The target was a DUF2958 domain-containing protein from a Thermoanaerobaculia bacterium, possibly a single domain of the full protein. Its binding site combined a helical face (including T26, F30, L34, F44 and Q47) with strands and loops bearing the aromatics F73 and Y133 and the acids E40, D78, E129 and D131.

Target sequence: MNEPTATTPRHLEQLLPLLRRYVPATQLRFLWSLATDSEEAEAFANQLRELATTIDAMPLTYQGDRIARLHYFAPSADWWITELDAGDGTASHPRLEPQHQAFGLSRLFDDPELGYISLPELLRTPGVEIDLYWSPKSVEDLRARCAR

Starting design, a 64-residue minibinder: MIKVEDYKNYEFKSEEEIIDVLIKAYEQSFEVFYELIKELLKKGDIDAEEAFEAINQAHEARRR

All structures here were computed, so every effect on binding is a prediction rather than a measurement. Each step modified the parent, meaning the best design up to that point, and was compared with it. Position numbers refer to the binder.

## Step 1: Position 48

The first substitution was A to L at position 48, where alanine in helix 4 rested against target E40. Predicted affinity decreased sharply. The variant could not be placed reliably on the target, suggesting that there was too little room for leucine.

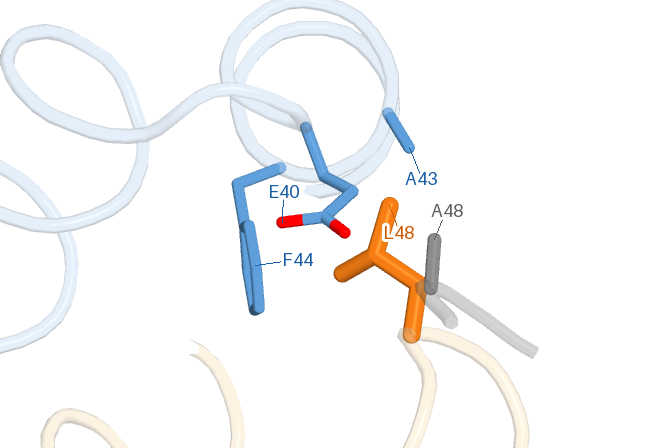
A to L at position 48 near target E40, A43 and F44, with the old side chain gray, the new one orange and target residues blue. Throughout, dashed lines are the polar contacts of just the one model drawn; the text counts only contacts that most of the models share.

## Step 2: Positions 42 and 53

K to R at position 42 was paired with E to F at position 53. The original residues only grazed target E39 and Y133, respectively. Predicted affinity was essentially unchanged, and the parent stayed. Both replacements remained just as peripheral, which probably explains why their chemistry mattered so little.

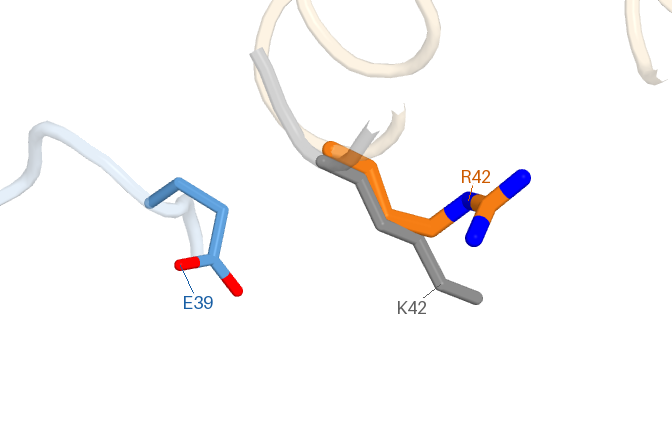
K to R at position 42, beside target E39.

## Step 3: Positions 42 and 53 again

The same two marginal residues were changed differently: K to D at position 42 and E to N at position 53. Again, predicted binding hardly moved. Aspartate hydrogen-bonded to the backbone of target E39 but brought two negative charges together, effects that may have canceled. Asparagine made no lasting contact, and the parent was kept.

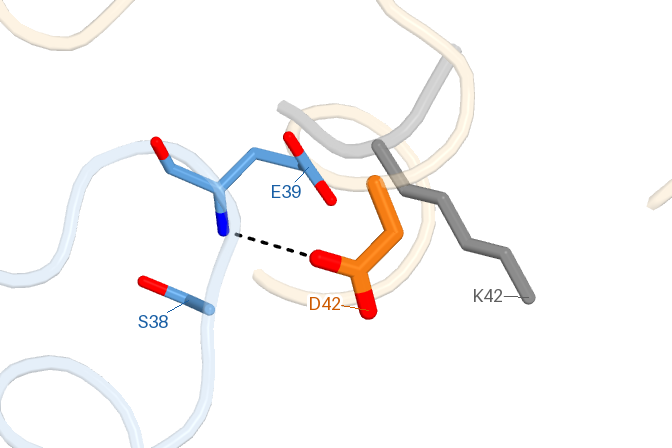
K to D at position 42, with target S38 and E39.

## Step 4: Position 59

In helix 4, H to K at position 59 replaced a histidine that lay against target F73 and hydrogen-bonded to E129. The result was a predicted gain, and this design became the parent.

Lysine kept the F73 contact and formed a salt bridge with target D131. Its hydrocarbon stem and charged tip seemed well matched to an aromatic ring beside an acid. Binder R63 also gained hydrogen bonds to the backbone of target A74 and A77, although binder R62 lost its salt bridge to E129.

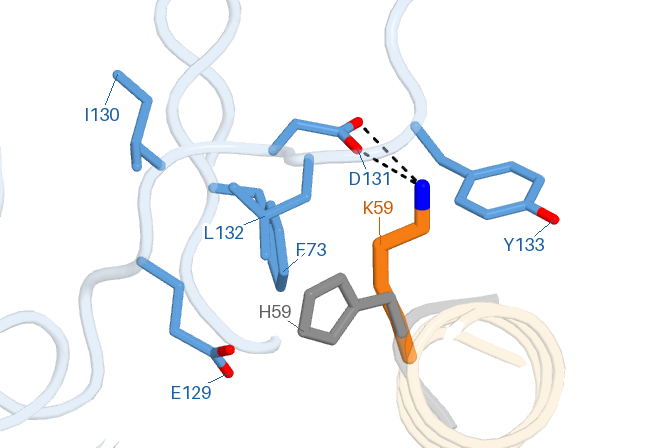
H to K at position 59, among target F73, E129, D131 and Y133.

## Step 5: Positions 56 and 63

This step combined N to M at position 56 with R to E at position 63. Asparagine had packed against target Y133, while arginine touched F73, bonded to the A74 and A77 backbone and paired with D78. The combination was predicted to weaken binding greatly.

Methionine only brushed Y133, and glutamate held no stable contact. Reversing the charge near target D78 was a plausible cause, though the two substitutions were not separated.

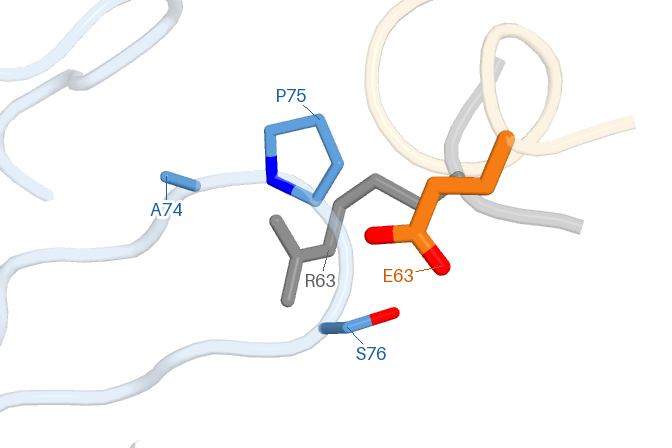
R to E at position 63 near target A74, P75 and S76, with the old binder laid onto the new pose.

## Step 6: Positions 52 and 59

F to I at position 52 came with K to F at position 59. The phenylalanine had covered target A43, F44 and Q47, and the lysine had engaged F73 and D131. Predicted affinity decreased.

Isoleucine retained F44 and Q47 and reached Y133, but left A43. The new phenylalanine touched target F73 and A74 yet could not form the salt bridge, and binder R63 lost its backbone hydrogen bonds. Added hydrophobic contact apparently did not make up for these losses.

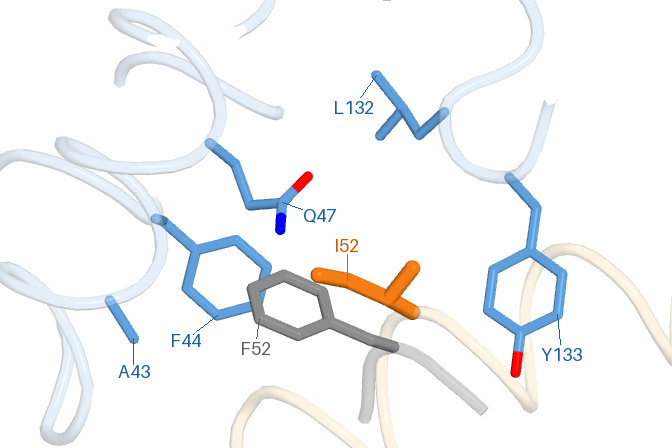
F to I at position 52, facing target A43, F44, Q47 and Y133.

## Step 7: Positions 30, 38 and 41

Helix 3 received F to R at position 30, K to P at position 38 and L to I at position 41. The phenylalanine had contacted target T26, F30 and E129; the lysine S33, L34 and D37; and the leucine E40 and F44. Together they produced a predicted loss.

Arginine formed a salt bridge with target E129, and isoleucine kept leucine's partners. Proline, however, gave up the polar bonds to S33 and D37. Because it also tends to distort helices, it was the likeliest culprit.

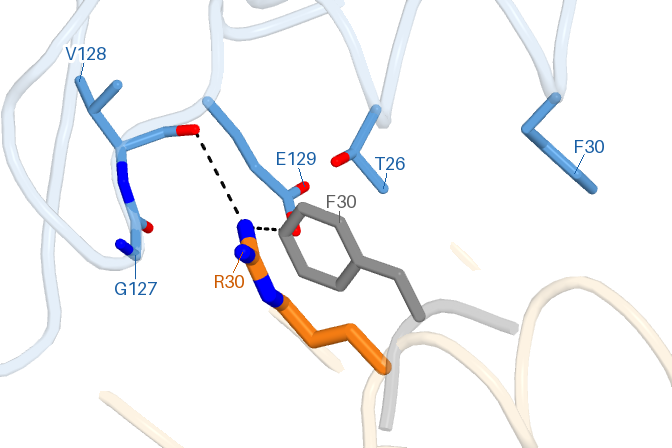
F to R at position 30, with target T26, F30, G127 and E129.

## Step 8: Position 34

Y to M at position 34 removed a helix 3 tyrosine that sat against target F30 and L34. A large predicted loss followed. Methionine reached only F30, and binder E31, K38 and K59 each lost a contact. The broad, rigid ring may have steadied the interface in a way that a flexible chain could not.

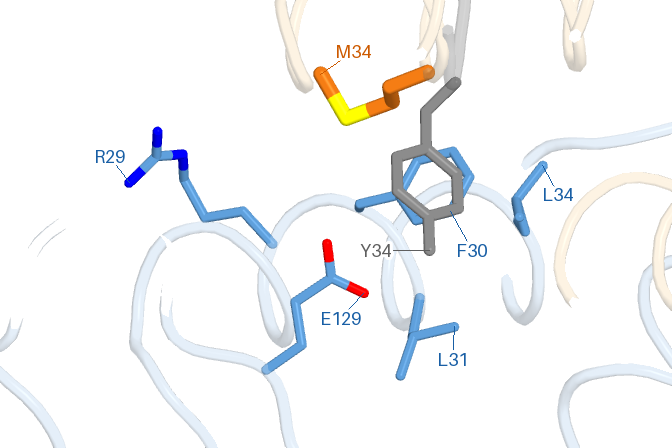
Y to M at position 34, near target F30, L31 and L34.

## Step 9: Position 30

F to R at position 30 was now made alone, replacing the ring that touched target T26, F30 and E129. It was predicted to strengthen binding and was carried forward.

Arginine still lay against target F30 while adding a salt bridge to E129, apparently serving both the nonpolar and acidic sides of this spot. The loss in step 7 therefore pointed to the accompanying substitutions.

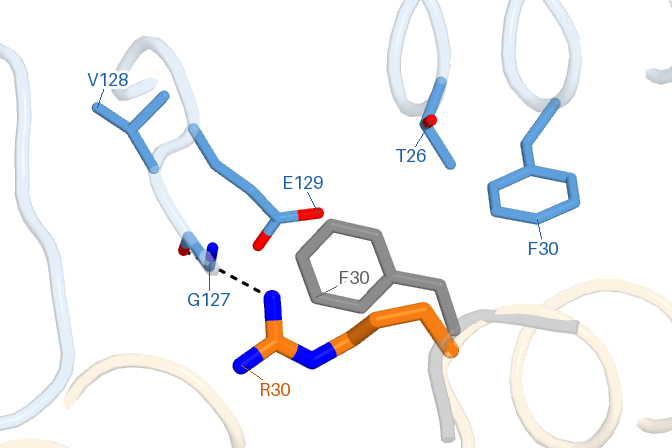
F to R at position 30, shown with target T26, F30, V128 and E129.

## Step 10: Position 52

Next came F to R at position 52, where the ring contacted target A43, F44, Q47 and Y133. This was predicted to diminish binding. Arginine kept only F44 and Q47 and found no charged partner, so it probably covered this uncharged patch less well.

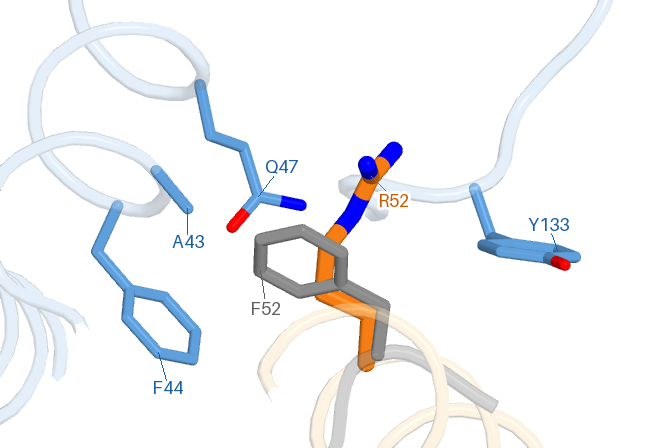
F to R at position 52, against target A43, F44, Q47 and Y133.

## Step 11: Positions 30, 47 and 52

The substitutions were R to A at position 30, D to N at position 47 and F to P at position 52. Arginine had engaged target F30 and E129, the loop aspartate had skimmed E40, and phenylalanine had filled the patch around F44. Predicted affinity fell steeply.

Alanine kept F30 but lost the salt bridge, asparagine stayed marginal, and proline scarcely reached Q47. Shrinking two interface residues while putting proline in a helix offered several possible causes.

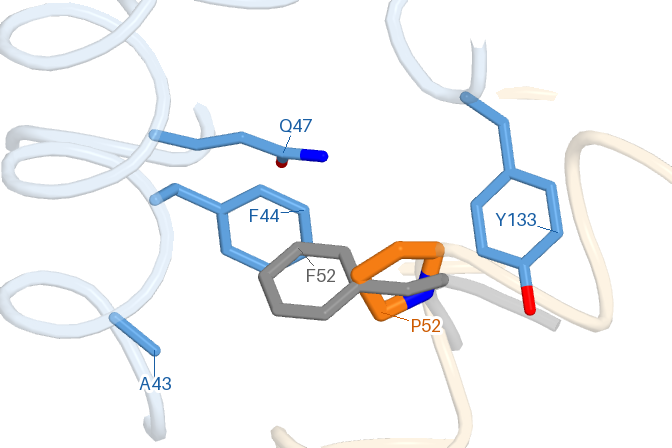
F to P at position 52, opposite target A43, F44, Q47 and Y133.

## Step 12: Position 26

In helix 2, Y to H at position 26 replaced a tyrosine that both packed against and hydrogen-bonded to target E129. Predicted affinity decreased. Histidine made only glancing contact, suggesting that the shorter side chain reached E129 poorly in this parent. Binder R30 also shifted its packing from target F30 to E129.

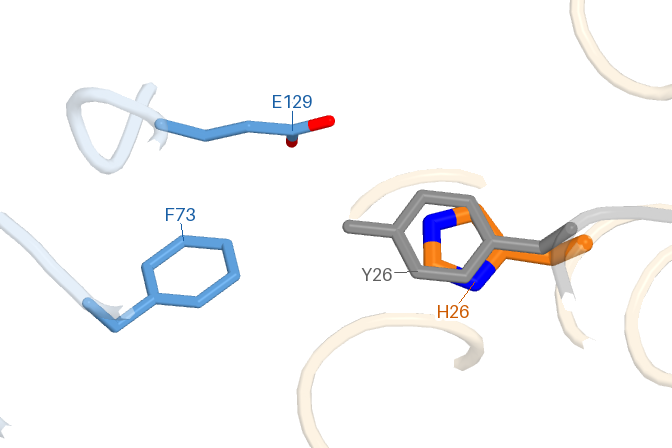
Y to H at position 26, with target F73 and E129.

## Step 13: Position 30

R to K at position 30 exchanged the arginine contacting target F30 and E129 for another positive residue. The predicted loss was large, and modeling gave no dependable bound arrangement. Charge alone was evidently insufficient; arginine's longer reach and flat, hydrogen-bonding end may have mattered.

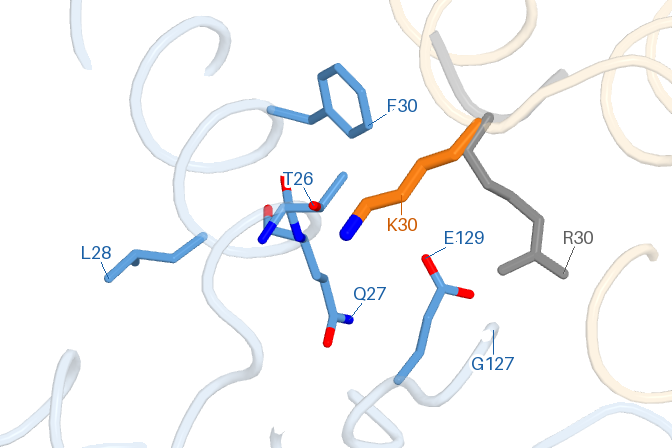
R to K at position 30 near target T26, F30 and E129, with the variant laid onto the earlier design's pose.

## Step 14: Positions 38, 52 and 59

K to R at position 38 joined F to Y at position 52 and K to V at position 59. The original residues had contacted target S33, L34 and D37; A43, F44, Q47 and Y133; and F73 and D131, respectively. The set was predicted to diminish binding severely.

Arginine kept hydrogen bonds but lost the D37 salt bridge, tyrosine traded A43 and Y133 for L132, and valine touched only F73. Losing two salt bridges probably contributed, although no substitution could be singled out.

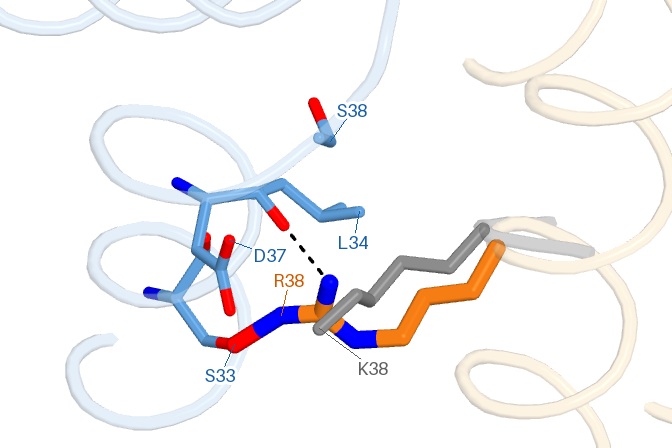
K to R at position 38, beside target S33, L34 and D37.

## Step 15: Position 59

K to R at position 59 altered the lysine that lay against target F73 and D131 and formed a salt bridge with the latter. Predicted affinity dropped markedly. Arginine preserved the F73 contact and the bridge, while packing against D131 and between binder Y26 and target E129 was lost. These modest changes did not explain so large an effect.

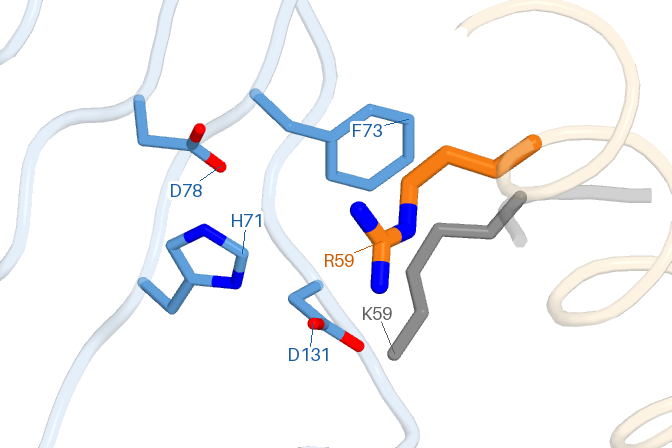
K to R at position 59, among target H71, F73, D78 and D131.

## Step 16: Positions 41, 55 and 57

This step made L to I at position 41, I to M at position 55 and Q to K at position 57. Leucine had touched target E40, isoleucine had just reached F44, and glutamine had no persistent partner. Predicted affinity increased, and all three entered the parent.

The new isoleucine contacted target E39, E40 and F44, methionine settled against F44, and lysine stayed clear of the target. Fuller packing around F44 was a reasonable explanation, but the credit belonged to the set.

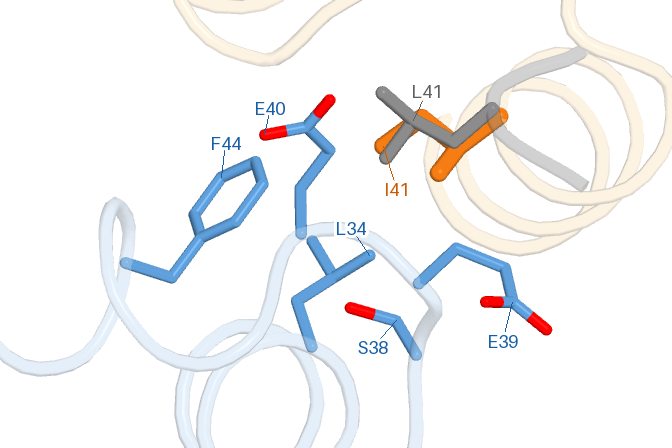
L to I at position 41, with target L34, E39, E40 and F44.

## Step 17: Positions 26 and 33

Y to H at position 26 returned, alongside F to M at position 33. Tyrosine had packed against and hydrogen-bonded to target E129, whereas phenylalanine had no regular target contact. The pair was predicted to boost binding and was kept.

This time histidine held the hydrogen bond, with methionine lightly touching E129. Binder R30 gained contacts with target T26 and E129 and moved its backbone hydrogen bond from G127 to V128. The contrast with step 12 suggested that histidine depended on its surroundings, whether the new methionine or the step 16 substitutions.

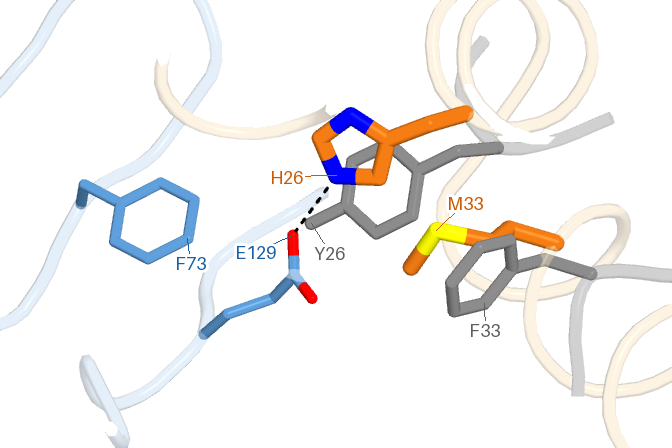
Y to H at position 26 and F to M at position 33, near target F73 and E129.

## The resulting design

The best design overall came from step 17 and carried H26, R30, M33, I41, M55, K57 and K59. Its interface was modeled confidently, with a large predicted gain in affinity over the start.

Final sequence: MIKVEDYKNYEFKSEEEIIDVLIKAHEQSREVMYELIKELIKKGDIDAEEAFEAMNKAKEARRR

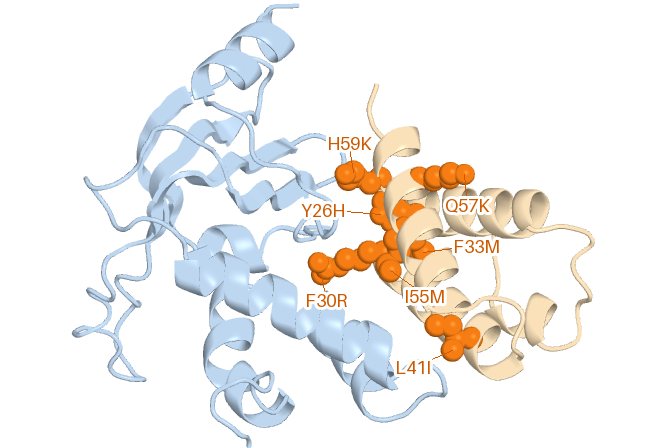
The whole final complex, with the target pale blue, the binder pale orange and side chains that differ from the start as orange spheres.

## What the predictions favored

Near the target's acids, the predictions favored particular positive side chains: arginine at position 30 beside E129, and lysine at position 59 against F73 and D131. Binder R63 paired with target D78, while position 26 supplied a hydrogen bond to E129, through tyrosine or, in a suitable background, histidine.

On the helical face, they favored aromatic rings at binder Y34 and F52, against target F30 and F44 respectively, and a small residue at position 48. Hydrophobic I41 and M55 were supported as part of a set, and positions 42 and 53 tolerated varied chemistry.

The predictions argued against interchanging lysine and arginine at positions 30 and 59, removing either aromatic ring, or enlarging position 48. Helical prolines and an acid at position 63 also looked best avoided, though these appeared only alongside other substitutions.